A minibinder for DNA polymerase III subunit beta

Our target is DNA polymerase III subunit beta from Pontiella desulfatans, possibly just one domain of it. This subunit is the sliding clamp that holds the bacterial polymerase on DNA.

The target sequence is: MNSMIELNNNKHTKPDFTGLKSVLACTSKDPTRHVLSKVLIETDGDDGITITATDGRRMRSDRFNLEAEPGLYDIKVNSAKAIFLTRCQEELTFPSYRQVIPNHTDDAAYTLNGNGKQFVLRACAGLGCWVDPKLVQLGDDEAVTLHIQKIDPKRSPVLVTNETTTLVVMPMMLDHYWIQQLEAIQQERMLQAMKEKEERIAA

The starting binder, of 83 residues, is: ERKYYYREFNLDELSEESKKELKEKRKKILKEIKKISKQDIDIETKMEKITKALKKYYRVLLKLHGLDEDGEDDMTPDFYPKN

Co-folded model of the target and the binder:
Amino acid sequence: MNSMIELNNNKHTKPDFTGLKSVLACTSKDPTRHVLSKVLIETDGDDGITITATDGRRMRSDRFNLEAEPGLYDIKVNSAKAIFLTRCQEELTFPSYRQVIPNHTDDAAYTLNGNGKQFVLRACAGLGCWVDPKLVQLGDDEAVTLHIQKIDPKRSPVLVTNETTTLVVMPMMLDHYWIQQLEAIQQERMLQAMKEKEERIAA
Amino acid sequence: ERKYYYREFNLDELSEESKKELKEKRKKILKEIKKISKQDIDIETKMEKITKALKKYYRVLLKLHGLDEDGEDDMTPDFYPKN
Repeated sequence: MNSMIELNNNKHTKPDFTGLKSVLACTSKDPTRHVLSKVLIETDGDDGITITATDGRRMRSDRFNLEAEPGLYDIKVNSAKAIFLTRCQEELTFPSYRQVIPNHTDDAAYTLNGNGKQFVLRACAGLGCWVDPKLVQLGDDEAVTLHIQKIDPKRSPVLVTNETTTLVVMPMMLDHYWIQQLEAIQQERMLQAMKEKEERIAA
Repeated sequence: ERKYYYREFNLDELSEESKKELKEKRKKILKEIKKISKQDIDIETKMEKITKALKKYYRVLLKLHGLDEDGEDDMTPDFYPKN
């Protein structure tokens, strides 16, 4: 069928063009993760597709009313005026992205509605979930629903959705587990040494 | 028996003078973060500045424990862990 996507930026295509630019911005530039430099196209019912990209730390998947053969696609052009994707001929497996989407039932997540990136950043910070702003690939005016996990929000993925977009962002680990373990051990040694000195003096 | 997993972590890698300098840098970075948090600026800019400061803070912690990771660690874990 259609093994390419050609999308020019004009007043008629602007919503799709903007969405696709946002998806493409989520690809990986890490040369050791070659498959993540590409995008995955899947069917979405009879008349549409989803296009998904991830760098392993954030993932964005948008629905488009476009036609293309499902598969893995290379980005040949990604400019302010045009996007050109062609089907990748390599036999590569795009990693399962659906399993990174957290459970977002009312029992599992806080659900907040708002507009744009500023809302998402403010709400995440207020709920103790620090996300790197550069990973939040979202426009300023998009109406979205934010889902933040109730259990351990500071270590759990943040989900942002609307009718066309699914965005998942991993939070920053501000307390890298093994470094905190080492700090705790060091502090314990210092406290034990102080306790031993006090016991010696008190005797 | 107890594992000696981290016993030799703080060995003779750093002089006491170097440790003192790193601890002062750590304290200074935390003060910088507090100052930025009080600024009357938009949330995205504020979070970008604090995020940069947090990455510096984390690197100081690594150095204090004899660890120095290569590259620019952004402190965000990967969905797909590498071996």

The site runs from a pocket lined by Gly56, Arg57, Val100 and Met170, past Leu121 and Trp130, to the helix beyond Asp175. The binder meets it with its second helix and the loop that follows. All structures and outcomes here are computed, with a prediction rather than an assay deciding each verdict.

Each round mutates the incumbent, the best design so far. Mutations are always in the binder, and three-letter names refer to the target unless marked otherwise.

Round one combines glutamate 44 to glycine, isoleucine 50 to threonine and threonine 76 to alanine. The glutamate pairs with Lys117, the isoleucine rests on Trp130, and the threonine touches Arg57, Leu135 and Met170. The mutant comes out far behind in the prediction, with no reliable pose. Trimmed contacts or a helix weakened by glycine could be responsible.

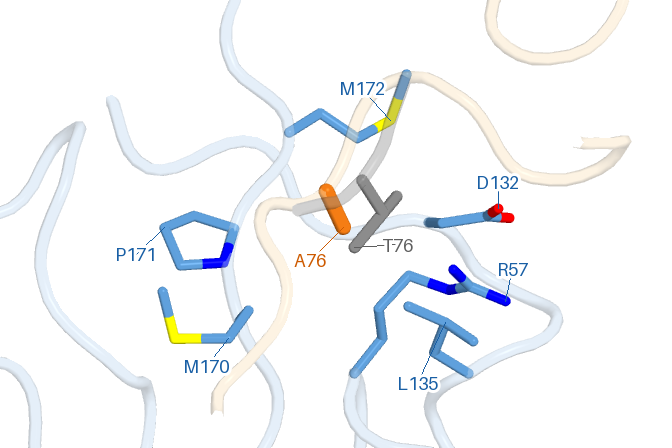
Threonine 76 to alanine near Arg57, Leu135 and Met170, with the old side chain gray, the new one orange and target residues blue. In every panel, a dashed line is a polar contact in that particular model; the description keeps to bonds found in a majority of the models.

Round two takes aspartate 74 to glutamate. The aspartate forms a salt bridge with Arg57 but lies near the negative Asp132. The prediction is essentially level, so the incumbent stays. The glutamate makes no lasting contact, and perhaps losing an attraction and a repulsion together evens out.

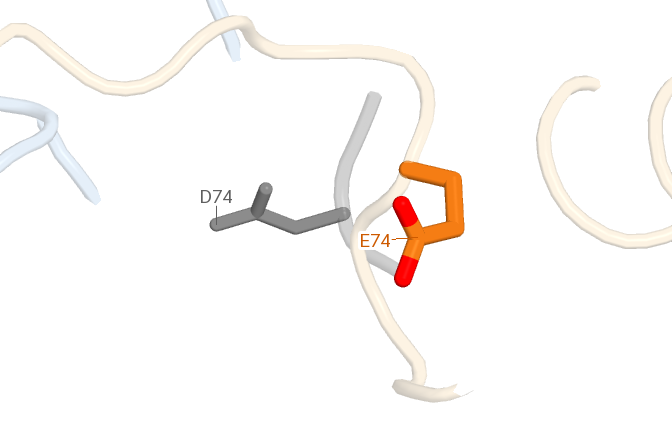
Aspartate 74 to glutamate, with the old binder overlaid on the new pose and no target residue near enough to draw.

Round three is methionine 47 to arginine, at a position nestled against Leu121, Trp130 and Pro133. This is a far poorer predicted binder, and no trustworthy pose emerges. Burying a charge on that greasy patch is probably too costly.

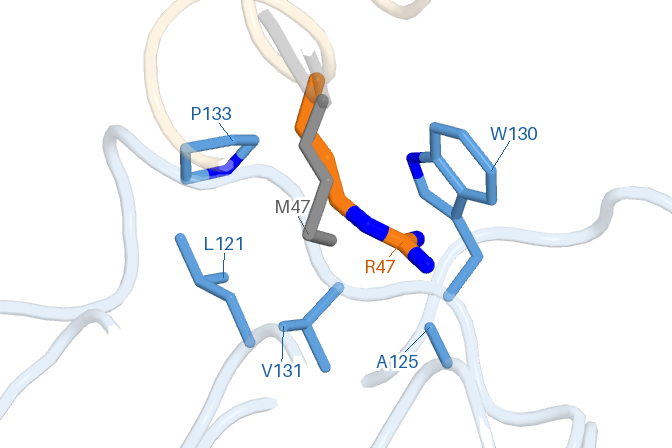
Methionine 47 to arginine beside Leu121, Trp130 and Pro133.

Round four brings histidine 65 to glutamine, methionine 75 to leucine and tyrosine 80 to asparagine. These touch, respectively, Leu182 and Glu183; Met172 and Leu174; and Gly56, Pro95 and Val100. The prediction hardly moves, and none is kept. The glutamine disengages and the asparagine only grazes the target, while the leucine keeps a backbone hydrogen bond to Met173. New contacts from the binder's first helix to Trp178 and Ile185 may compensate.

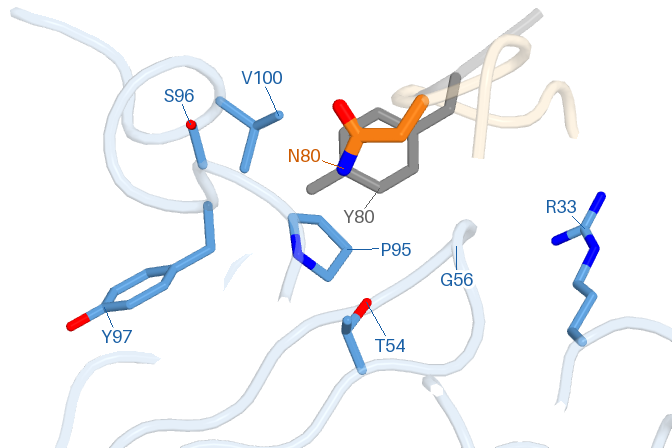
Tyrosine 80 to asparagine near Gly56, Pro95 and Val100.

Round five changes leucine 61 to lysine, where the leucine leans on Ile179. It comes out ahead in the prediction and becomes the incumbent. The lysine forms a salt bridge with Asp175, which suggests that a complementary charge is worth more here than a hydrophobic touch.

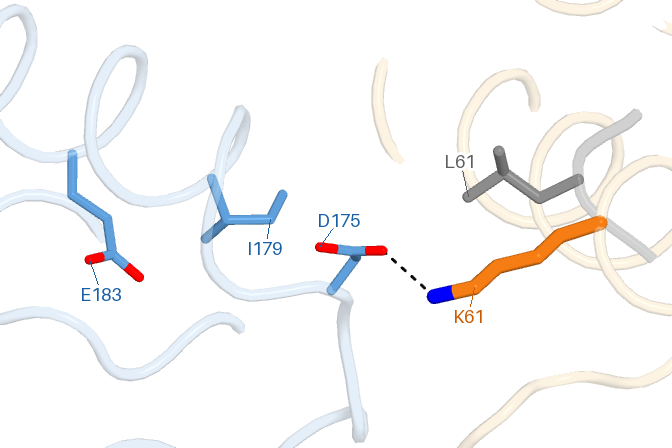
Leucine 61 to lysine with Asp175, Ile179 and Glu183.

Round six tries aspartate 74 to glutamate, threonine 76 to isoleucine and tyrosine 80 to glutamate. The first two touch Arg57, and the tyrosine covers Gly56, Pro95 and Val100. The result is a poorer predicted binder, and we set it aside. The isoleucine adds Met172, but position 74 loses its salt bridge and position 80 keeps only Pro95. A charge at that nonpolar rim may be unwelcome.

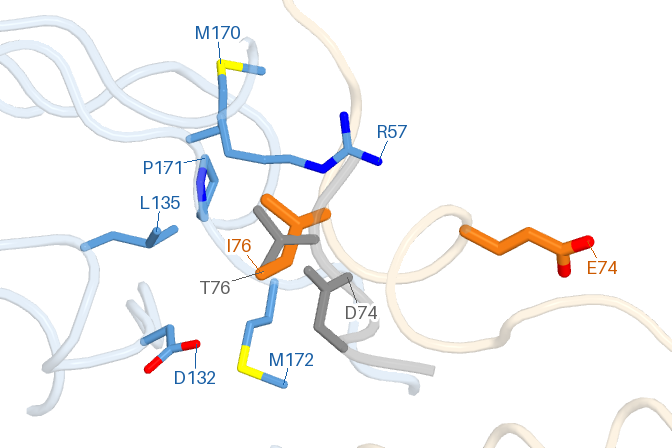
Threonine 76 to isoleucine and aspartate 74 to glutamate near Arg57, Asp132 and Met172.

Round seven makes isoleucine 33 to phenylalanine, aspartate 42 to asparagine and phenylalanine 79 to tyrosine. The isoleucine touches Trp178, the aspartate brushes Gln118, and the phenylalanine fills the pocket by Val100, Val168 and Met170. In the prediction, this falls behind. Position 33 now also reaches Leu182 and Ile185, while the tyrosine hydrogen-bonds to Thr54 and leaves Val168. Its hydroxyl may suit the pocket poorly, though it is not tested alone.

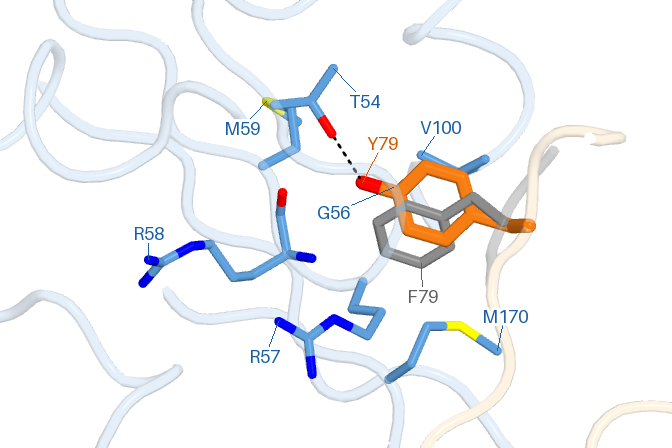
Phenylalanine 79 to tyrosine among Thr54, Arg58, Val100 and Met170.

Round eight joins methionine 47 to leucine, threonine 76 to asparagine and aspartate 78 to serine. The methionine lies on Leu121, Ala125 and Trp130, the threonine on Arg57, Leu135 and Met170, and the aspartate pairs with Arg33. We get a far better predicted binder, and all three carry forward. The leucine stays on the greasy patch, the asparagine keeps Arg57, and the serine hydrogen-bonds to Arg33. The binder's Tyr4 and Tyr6 also engage, at Pro157, Met170 and Met173. That wider footprint may explain the gain, which belongs to the trio.

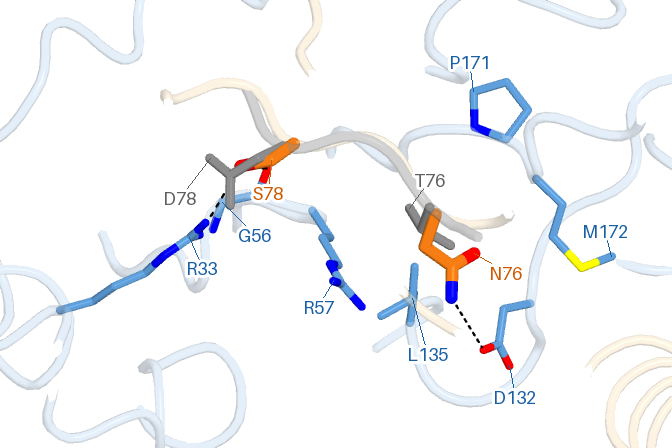
Threonine 76 to asparagine and aspartate 78 to serine near Arg33, Arg57 and Asp132.

Round nine introduces tyrosine 4 to phenylalanine, leucine 11 to glutamate and aspartate 40 to asparagine. Only the tyrosine steadily touches the target, at Pro157 and Met170. The design comes out far behind in the prediction. The phenylalanine keeps both partners, and although the binder's Ser78 lets go of Arg33, the contacts hardly explain such a drop.

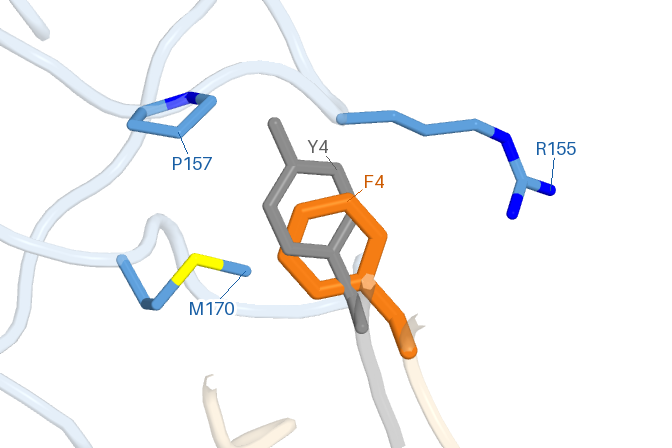
Tyrosine 4 to phenylalanine beside Arg155, Pro157 and Met170.

Round ten uses arginine 2 to tyrosine, tyrosine 4 to phenylalanine again, and tyrosine 57 to serine. The arginine has no regular partner, tyrosine 4 sits on Pro157 and Met170, and tyrosine 57 on Trp178. This is a better predicted binder and takes over as incumbent. The new tyrosine reaches Val100, the serine hydrogen-bonds to Trp178, and the binder's Arg26 pairs with Asp175. Any of these may help, and the phenylalanine seems unlikely to have caused the previous drop alone.

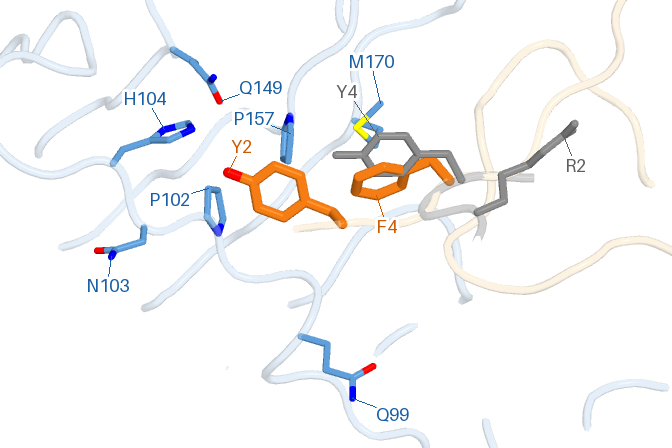
Tyrosine 4 to phenylalanine and arginine 2 to tyrosine near Gln99, Pro102, Pro157 and Met170.

Round eleven applies leucine 30 to isoleucine, isoleucine 33 to valine and aspartate 74 to glutamate. The first two, in the first helix, flank Trp178, and the aspartate pairs with Arg57. The prediction puts it far behind. Both helix positions keep their partners, but the glutamate disengages and the binder's Arg26 slips off Trp178. Since that glutamate alone was neutral earlier, subtly altered helix packing is a plausible cause.

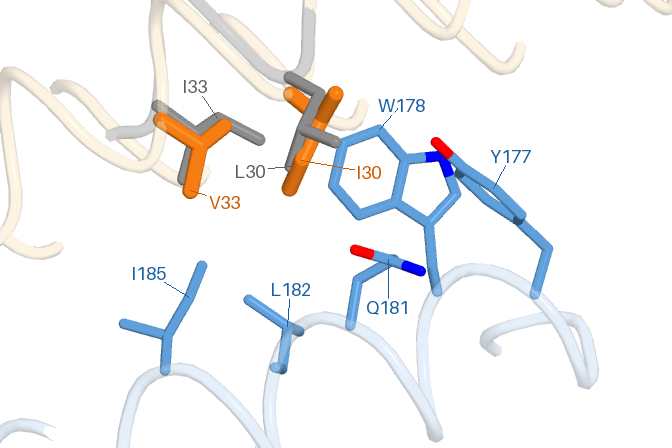
Leucine 30 to isoleucine and isoleucine 33 to valine against Trp178, Gln181 and Ile185.

Round twelve is serine 57 to asparagine, replacing a hydrogen-bond partner of Trp178. It is a poorer predicted binder. The asparagine still touches the ring, but the hydrogen bond goes, as does the salt bridge from the binder's Arg26 to Asp175. The fit here appears to need serine's short hydroxyl.

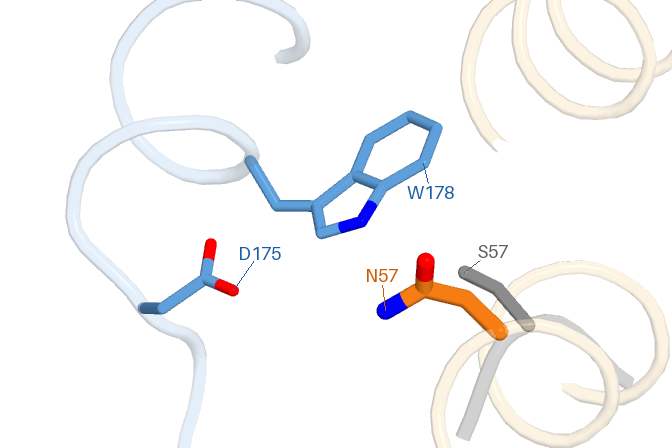
Serine 57 to asparagine beside Asp175 and Trp178.

Round thirteen combines tyrosine 2 to glutamate, serine 57 to tryptophan and proline 81 to glutamate. The originals contact Val100, Trp178 and Arg33, respectively. The incumbent stays ahead in the prediction. Neither glutamate finds a partner, and the tryptophan lies against Asp175 and Trp178 without the hydrogen bond. Its bulk may displace the binder's Arg26, whose salt bridge again disappears.

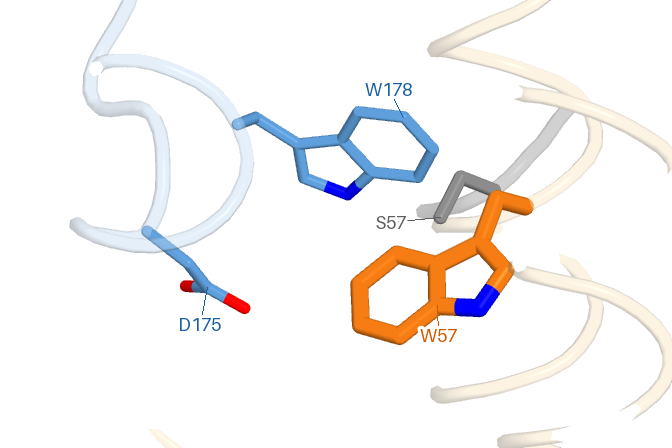
Serine 57 to tryptophan beside Asp175 and Trp178.

Round fourteen has leucine 47 to tyrosine, glutamate 72 to phenylalanine and phenylalanine 79 to leucine. The leucine touches Leu121 and Trp130, the glutamate pairs with Arg57, and the phenylalanine occupies the pocket. This comes out behind in the prediction. Positions 47 and 79 keep their neighbors, but position 72 loses its hold. The missing salt bridge or a less fully filled pocket could be the reason.

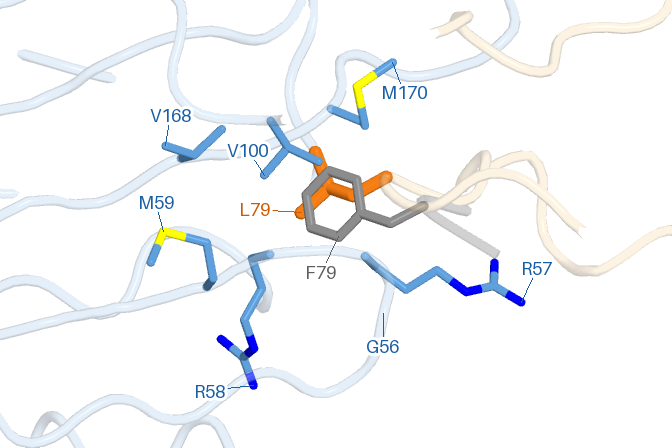
Phenylalanine 79 to leucine among Gly56, Arg57, Val100 and Met170.

Round fifteen changes aspartate 42 to histidine, in a loop that only skims Gln118. Predicted binding is about the same, and the aspartate stays. The histidine makes no persistent contact, so this position seems peripheral.

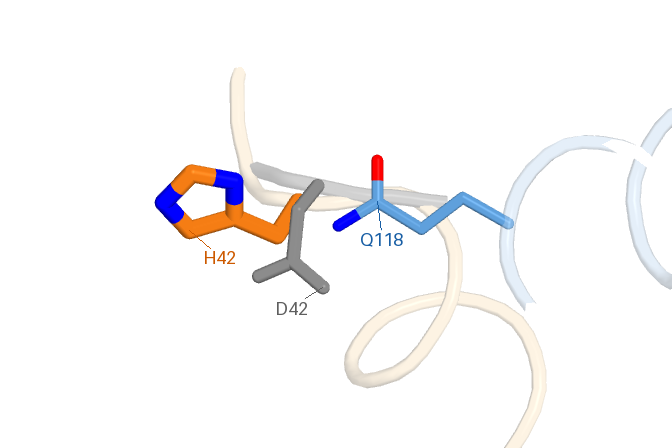
Aspartate 42 to histidine near Gln118.

Round sixteen takes arginine 26 to valine. The arginine pairs with Asp175 and lies along Tyr177 and Trp178. The mutant is a far poorer predicted binder. Valine still touches both rings but cannot form the salt bridge, which points to the charge as the important part.

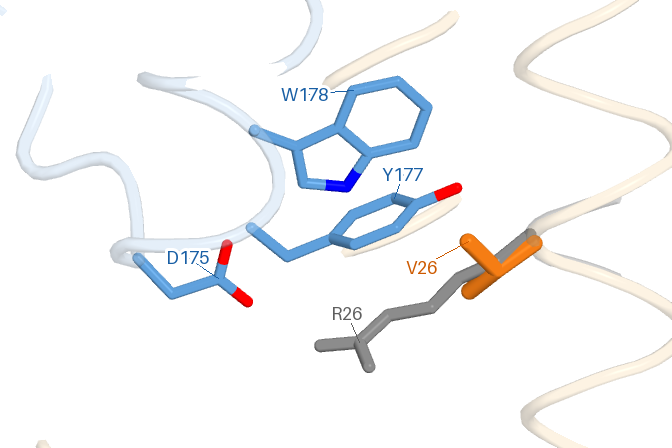
Arginine 26 to valine with Asp175, Tyr177 and Trp178.

Round seventeen brings leucine 30 to phenylalanine, serine 57 to glycine and proline 81 to leucine. The leucine and serine both touch Trp178, and the proline's backbone hydrogen-bonds to Arg33. It lands far behind in the prediction. The phenylalanine adds Ile185, the glycine loses contact, and the new leucine trades Arg33 for Pro95. Lost hydrogen bonds and a floppier helix may outweigh the added packing.

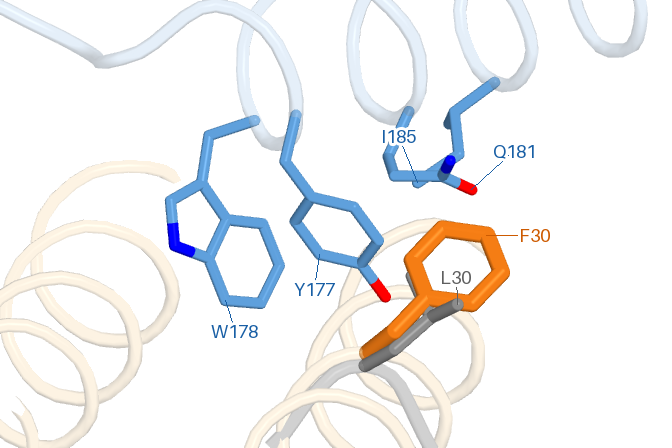
Leucine 30 to phenylalanine near Trp178, Gln181 and Ile185.

Round eighteen is lysine 38 to glutamine, where the lysine just grazes Arg189. The prediction is level, and the incumbent stands. The glutamine has no stable partner, as we might expect at the edge of the interface.

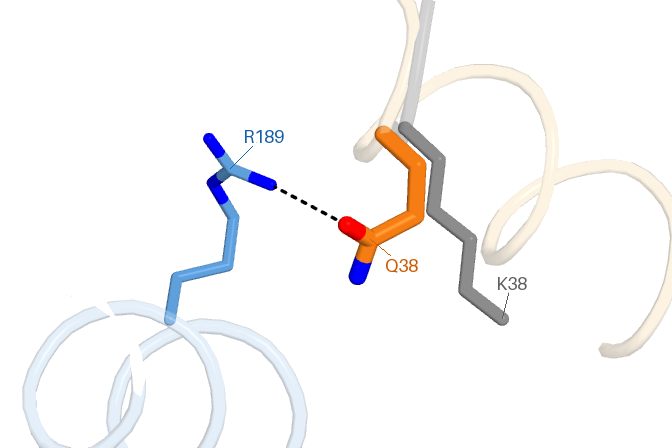
Lysine 38 to glutamine near Arg189.

The best design is therefore that of round ten, a far better predicted binder than the start, with a confidently modelled interface. It carries the mutations of rounds five, eight and ten.

Its sequence is: EYKFYYREFNLDELSEESKKELKEKRKKILKEIKKISKQDIDIETKLEKITKALKKSYRVKLKLHGLDEDGEDDMNPSFYPKN

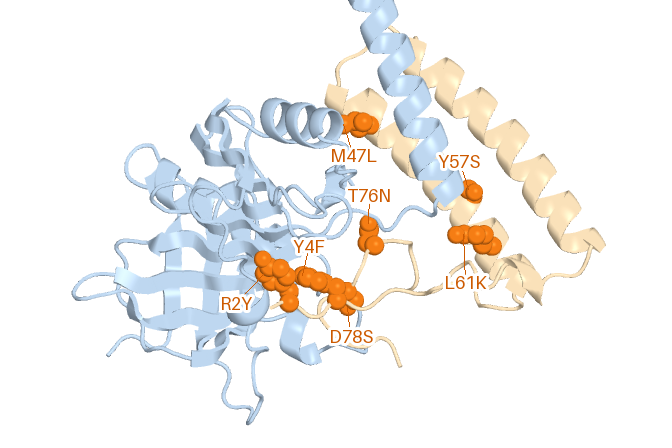
The whole final complex, with the target pale blue, the binder pale orange and side chains that differ from the start as orange spheres.

So what does this target want? The predictions most clearly favor positive charge at Asp175, supplied by the binder's Arg26 and Lys61. At neighboring Trp178, they favor the small hydroxyl of binder Ser57, with binder Leu30 and Ile33 alongside. On Leu121 and Trp130, they favor leucine or methionine at binder position 47.

With less certainty, because these positions change only in groups, they favor phenylalanine at binder position 79 in the pocket, aromatic rings at 2 and 4 against Val100 and Met170, small polar residues at 76 and 78, and glutamate at 72 facing Arg57. Binder positions 38 and 42 look tolerant. What the predictions disfavor is burying charge on the greasy patch, giving up the hydrogen bond to Trp178, and losing the arginine that reaches Asp175.